The target was a bacterial sulfur relay protein of the TusE/DsrC/DsvC family.

Target sequence: MAVIEYQGVSVAIDDDGYLAEPENWNEDVARAISENEGVGELTGDMMDVINFMRSYYKNYHSFPILNAVCKNVHQPQECVNEEFIDPLSAWKIAGLANPGEEVVSYLKR

Starting binder sequence: QQQLSSQQQKQLVKQLKKEAKKIYKEAKSPEEYGKAGLKVMIMIEQQLKAGNEDLLDELEEEHEKLGKKHAKKAKAAEAKAAAAKKAKQ

This is the structural model for those sequences.
Amino acid sequence: MAVIEYQGVSVAIDDDGYLAEPENWNEDVARAISENEGVGELTGDMMDVINFMRSYYKNYHSFPILNAVCKNVHQPQECVNEEFIDPLSAWKIAGLANPGEEVVSYLKR
Amino acid sequence: QQQLSSQQQKQLVKQLKKEAKKIYKEAKSPEEYGKAGLKVMIMIEQQLKAGNEDLLDELEEEHEKLGKKHAKKAKAAEAKAAAAKKAKQ
């Protein structure tokens, strides 16, 4: 368990970089996690992706098909990989729980 | 890649929906719900890679239908746990 501090916000993360208490997520927490992941500044387009992924998980308890993410936020087909290091980094910034090794391996593509 | 006939597509969609339902039914806890949903998402993306793009709408609809059931169960479990925690205070 580590604490990251970014722009006056303190965020507890586990050893693998996941938000320790997902219920405490907000956009400032997302920015802190983004810096910790090496992704950097979250643009409006990036926040649209993050908010869609969080809404999708809330409604379906699952990860959306990557093509559907970009279509729904009206961005180019490869938006997740172009805006983030990989889909896994977007997942962590969205404050979603560690999905397990099998899924992590898939999301690192 | 060869395109499937309309009849072959219907048969494949039916088979894949059956597999998705099985995967979702085998999940017994909120942690397993997420893994089940991601397994089904991977199955659907494999169809896209195989060139079966015409199947995506029906498969995505089934994925969302099953995921909504799991999301309701997970939310109910969280509410029950929160209520139990307050009762101990």
């Amino acid at each position: 368990m580590a604490v990251i501090e970014y722009q006056g916000v303190s965020v507890a993360i586990d050893d693998d970089g996941y938000l320790a208490e997902p219920e405490n997520w907000n956009e400032d927490v997302a920015r802190a996690i983004s810096e910790n992941e090496g992704v950097g500044e979250l643009t409006g387009d990036m926040m649209d992706v993050i908010n869609f992924m969080r809404s999708y998980y809330k409604n379906y308890h699952s990860f959306p098909i990557l093509n559907a993410v970009c279509k729904n936020v009206h961005q180019p087909q490869e938006c997740v990989n172009e805006e983030f290091i990989d889909p896994l980094s977007a997942w962590k910034i969205a404050g979603l729980a560690n999905p397990g090794e099998e899924v992590v391996s898939y999301l690192k593509r | 890649q060869q395109q499937l006939s309309s009849q072959q597509q219907k048969q494949l969609v039916k088979q894949l929906k059956k597999e998705a339902k099985k995967i979702y039914k085998e999940a017994k806890s909120p942690e397993e719900y997420g893994k089940a949903g991601l397994k089904v998402m991977i199955m659907i993306e494999q169809q896209l890679k195989a060139g079966n793009e015409d199947l995506l709408d029906e498969l995505e609809e089934e994925h969302e239908k099953l995921g909504k059931k799991h999301a309701k169960k997970a939310k109910a479990a969280e509410a029950k746990a929160a209520a139990a925690k307050k009762a101990k205070q």

All structures and binding outcomes here were predicted by computation, not measured.

## Trial 1: position 63

With glutamine in place of His63, in its third helix, the binder was predicted to bind about as before. Histidine had hydrogen-bonded to the target's Ser62. Glutamine bonded instead to the target's Tyr56 and Phe63 backbone, perhaps an even exchange. The edit was not kept.

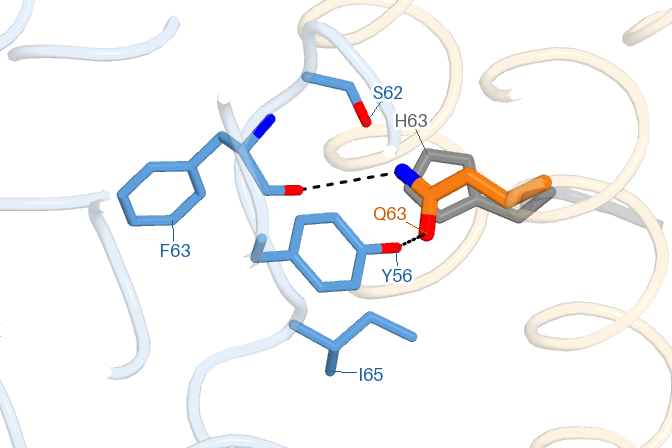
Glutamine (orange) in place of His63 (gray), with the target's Tyr56, Ser62, Phe63 and Ile65 (blue). Dashes in these pictures mark polar contacts in a single prediction; the discussion ignores those that don't recur across predictions.

## Trial 2: position 35

With glutamate in place of Lys35, in the second helix, predicted affinity was essentially neither gained nor lost. Lysine had made no steady target contact. Glutamate sat near the target's like-charged Glu102, apparently at little cost. Lys35 stayed.

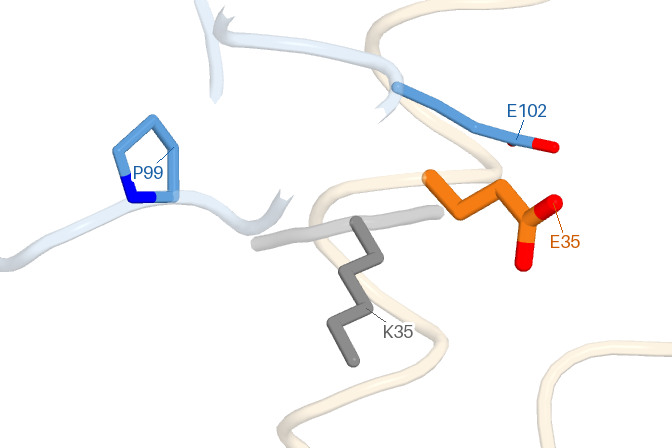
Glutamate in place of Lys35, with the target's Pro99 and Glu102.

## Trial 3: position 37

The variant with phenylalanine in place of Gly37 lost predicted affinity. Glycine's backbone had hydrogen-bonded to the target's Ser62, an approach that may leave no room for a ring. The variant could not be placed reliably on the target, so crowding remained an inference.

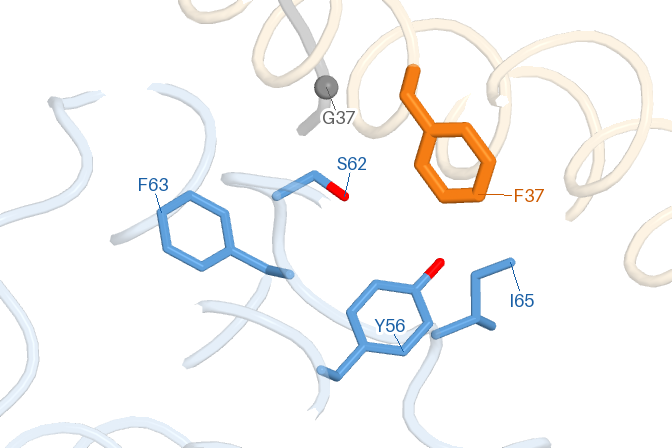
Phenylalanine in place of Gly37, with the target's Tyr56, Ser62, Phe63 and Ile65.

## Trial 4: position 45

Once aspartate stood in place of Glu45, the binder was predicted to bind more tightly. Glutamate, in the second helix, had packed against the target's Ile65 and Tyr106 and hydrogen-bonded to Tyr106 and the Leu66 backbone. Aspartate kept these contacts, adding hydrogen bonds to the target's Asn67 and a salt bridge to Arg109. The shorter side chain probably seated its charge better among these partners. This became the best design so far.

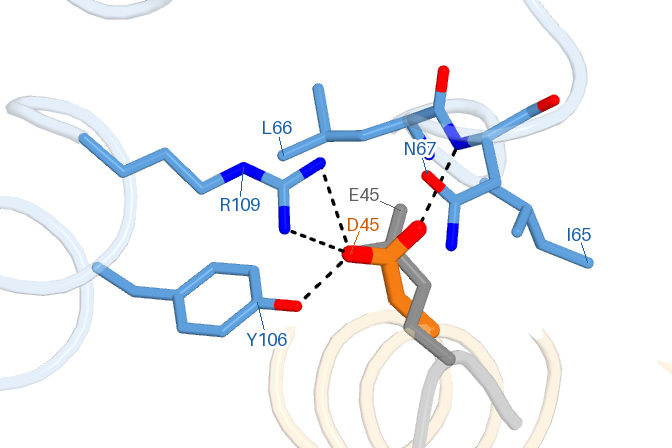
Aspartate in place of Glu45, with the target's Ile65, Leu66, Asn67, Tyr106 and Arg109.

## Trial 5: position 63

Glutamine in place of His63, now alongside Asp45, cost predicted affinity. In this design, histidine packed against the target's Tyr56 and hydrogen-bonded to Ser62 and the Phe63 backbone. Glutamine bonded to Tyr56 and that backbone but gave up the packing and the Ser62 bond. An edit that was neutral earlier may have had more to lose here.

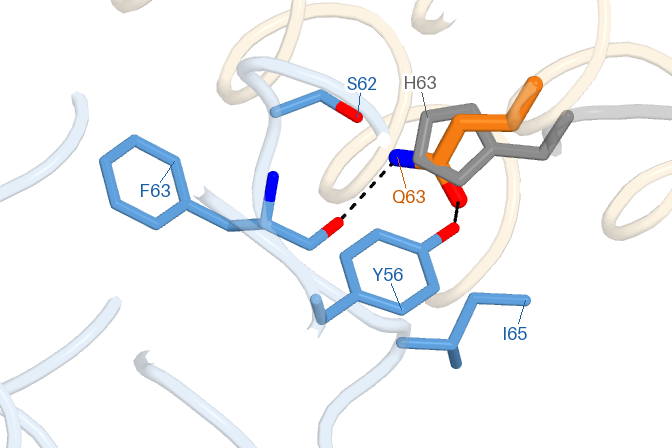
Glutamine in place of His63, with the target's Tyr56, Ser62, Phe63 and Ile65.

## Trial 6: position 41

The variant with phenylalanine in place of Met41 bound more loosely in the prediction. Methionine had packed against the target's Phe63 and Leu66. The ring touched Phe63, Pro64, Ile65, Tyr106 and Leu107, while the binder's Asp45 lost its contacts with Ile65 and Leu66. A rigid ring may fit here less well than flexible methionine, despite its wider reach.

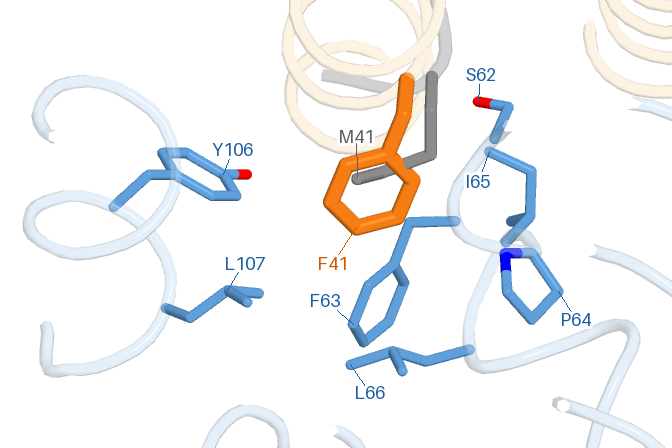
Phenylalanine in place of Met41, with target residues including Phe63, Ile65, Leu66 and Tyr106.

## Trial 7: position 60

With aspartate in place of Glu60, the binder was expected to hold the target less tightly. Glutamate, in the third helix, had packed against the target's Ile65, whereas aspartate met Ala68. Shortening an acid had helped at position 45, but here the extra carbon may have been needed to reach Ile65.

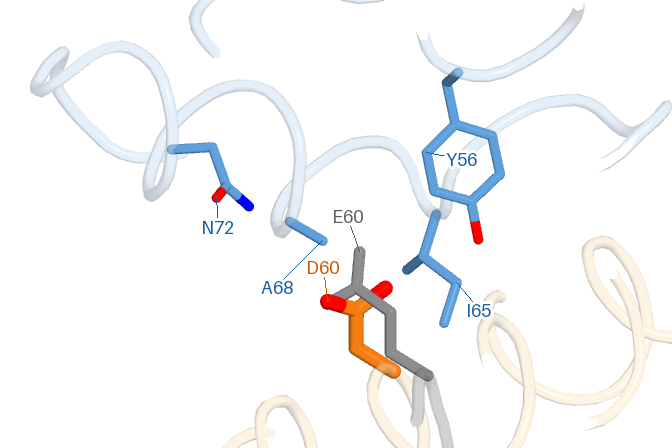
Aspartate in place of Glu60, with the target's Tyr56, Ile65, Ala68 and Asn72.

## Trial 8: position 45

As a result of lysine in place of Asp45, much predicted affinity was lost. No dependable binding arrangement emerged. Lysine cannot accept the hydrogen bonds that aspartate can, and its positive charge would be expected to repel the target's Arg109.

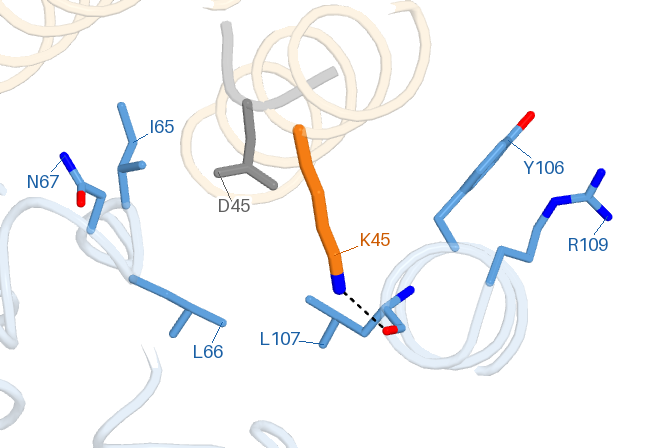
Lysine in place of Asp45, with target residues including Leu66, Asn67, Tyr106 and Arg109.

## Trial 9: position 48

The variant with glutamine in place of Leu48 lost computed affinity. Leucine's backbone had hydrogen-bonded to the target's Asn67, while glutamine only packed against it. The binder's Lys49 also came near the target's like-charged Arg109. Either shift could have contributed.

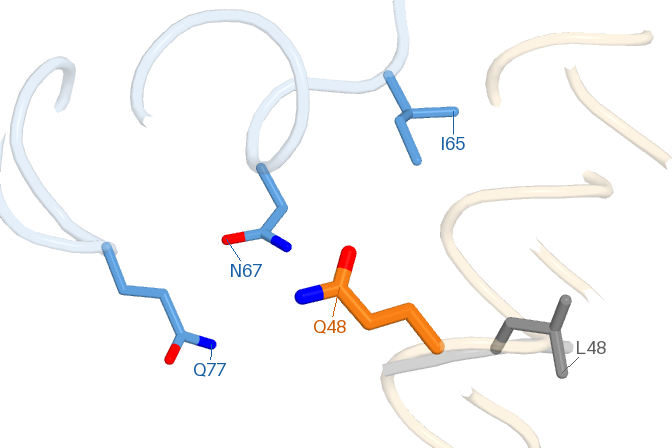
Glutamine in place of Leu48, with the target's Ile65, Asn67 and Gln77.

## Trial 10: position 57

Once glutamate stood in place of Asp57, the modelled binding was looser. Aspartate had formed a salt bridge with the target's Lys71. The charge was unchanged, so length may have mattered, but the variant's placement was too uncertain to tell.

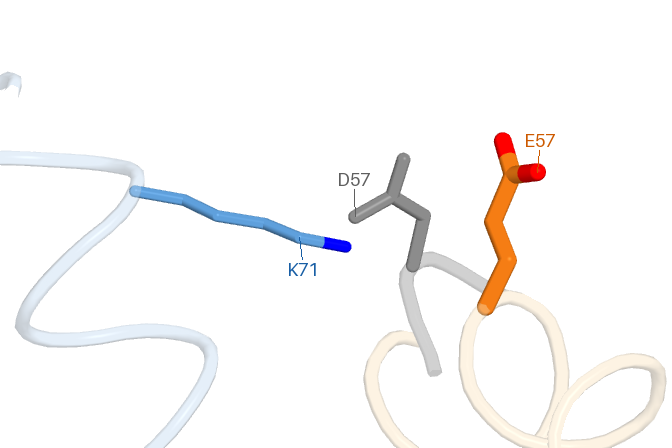
Glutamate in place of Asp57, with the target's Lys71.

## Trial 11: position 53

Proline in place of Glu53 lowered predicted affinity. Glutamate had rested against the target's Lys71, and proline found no steady partner. Proline also restricts the backbone and may have shifted the binder's third helix.

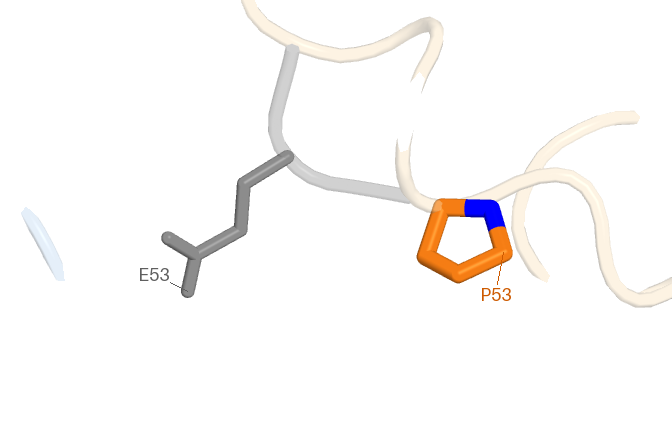
Proline in place of Glu53, with the old binder laid onto the new pose and no target residue close enough to draw.

## Trial 12: position 45

The variant with asparagine in place of Asp45 lost a great deal of predicted affinity, and its position on the target was unresolved. Asparagine is about aspartate's size but neutral, so it cannot form the salt bridge to the target's Arg109. Together with the glutamate and lysine results, this suggested a need for negative charge, best carried on a short side chain.

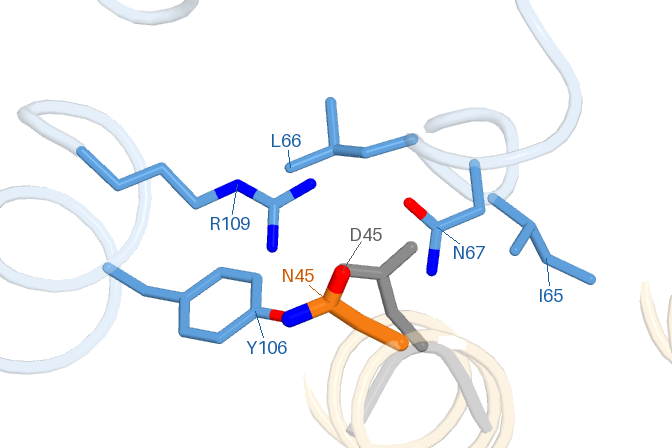
Asparagine in place of Asp45, laid onto the earlier design's pose, with the target's Ile65, Leu66, Asn67, Tyr106 and Arg109.

## Trial 13: position 33

With leucine in place of Tyr33, the binder was predicted to bind more loosely. Tyrosine, in the second helix, had packed against the target's His61. Leucine may be a poor substitute for a flat ring there, though no trustworthy model of the complex showed this.

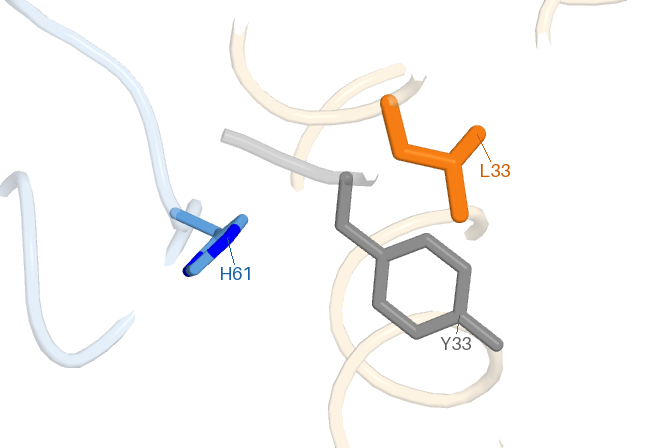
Leucine in place of Tyr33, with the target's His61.

## Trial 14: position 63

As a result of threonine in place of His63, predicted affinity fell. Threonine only grazed the target's Tyr56 and Ile65, losing histidine's hydrogen bonds to Ser62 and the Phe63 backbone. It was probably too short, while glutamine had reached the loop but replaced only part of histidine's role.

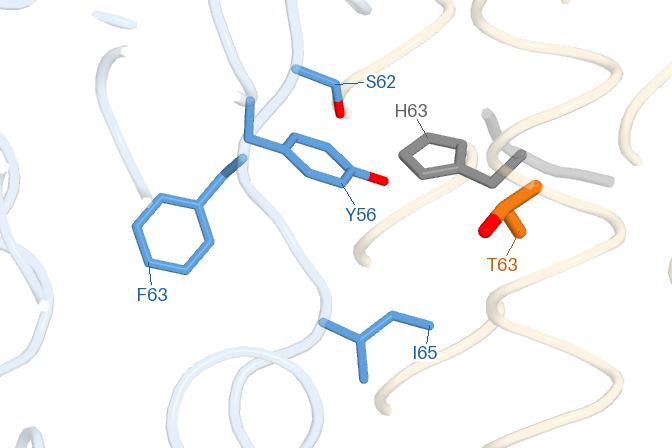
Threonine in place of His63, with the target's Tyr56, Ser62, Phe63 and Ile65.

## Trial 15: position 64

The variant with tyrosine in place of Glu64 lost predicted affinity by a wide margin. Glutamate had lain against the target's Tyr56 and Tyr60. Another ring may have crowded them, but without a reliable structure the cause stayed uncertain.

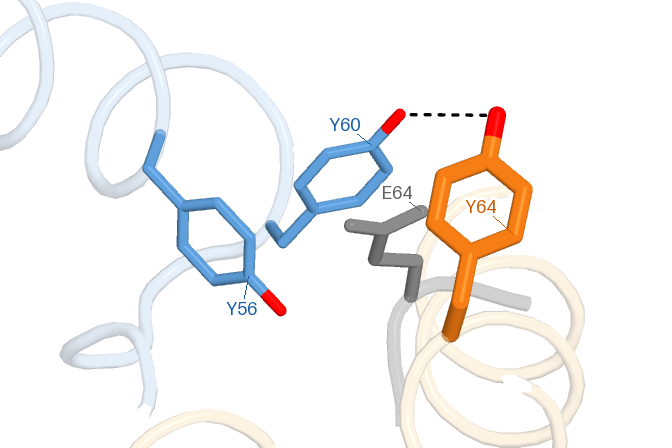
Tyrosine in place of Glu64, with the target's Tyr56 and Tyr60.

## Trial 16: position 38

Once glycine stood in place of Leu38, the binder was predicted to bind far more tightly. Leucine had packed against the target's Phe63, Trp91, Pro99 and Val103, whereas glycine just brushed Ser62 and Val103. The binder's Lys35, Lys39 and Met41 gained packing against the target's Gly100, Glu102 and Ile65, respectively. Removing bulk may have let the second helix settle closer.

The binder's Asp45 lost contacts with the target's Ile65 and Leu66, as it had in several weaker variants, so that loss alone could not explain their outcomes. Gly38 was kept.

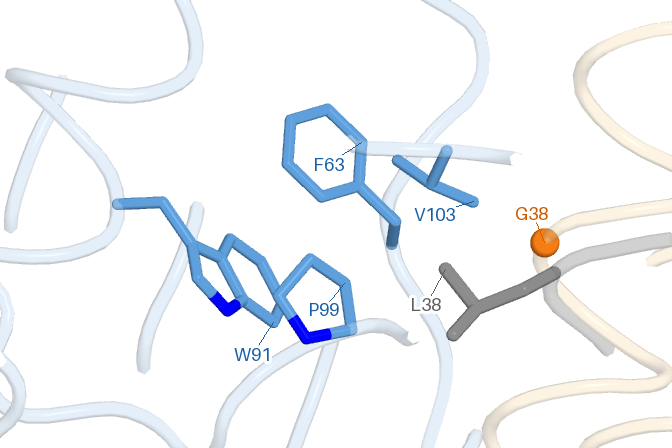
Glycine in place of Leu38, with the target's Phe63, Trp91, Pro99 and Val103.

## What this target wants

The best design overall combined Asp45 and Gly38. It had a confidently modelled interface and was predicted to bind far better than the starting binder.

Final binder sequence: QQQLSSQQQKQLVKQLKKEAKKIYKEAKSPEEYGKAGGKVMIMIDQQLKAGNEDLLDELEEEHEKLGKKHAKKAKAAEAKAAAAKKAKQ

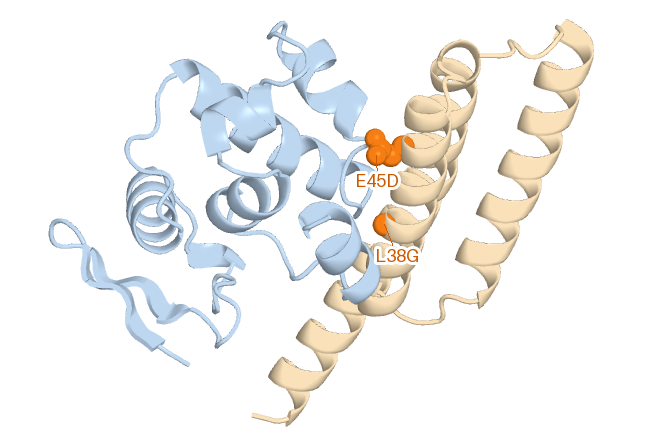
The final complex, with the target pale blue, the binder pale orange and the side chains that differ from the start as orange spheres.

In the binder's second helix, the predictions favored glycine at 37 and 38, beside the target's Ser62. They favored methionine at 41, which joined Ile42 and Ile44 in covering the target's hydrophobic Phe63, Ile65, Val103 and Tyr106. Position 45 did best with a short acid, which in the final model hydrogen-bonded to Tyr106. Tyr33 and Leu48 outperformed their replacements.

In the third helix, the predictions favored histidine at 63 for packing and hydrogen bonding at the target's Tyr56 and Ser62. They favored glutamate at 60, reaching the target's Ile65 and Lys71, and at 64, against its Tyr56 and Tyr60. Glu53 and Asp57 were also best left alone.

The predictions argued against aromatic rings at binder positions 37, 41 and 64, leucine at 38, proline at 53, and a neutral or positive residue at 45. Overall, they favored a close fit with well-placed charge over larger side chains.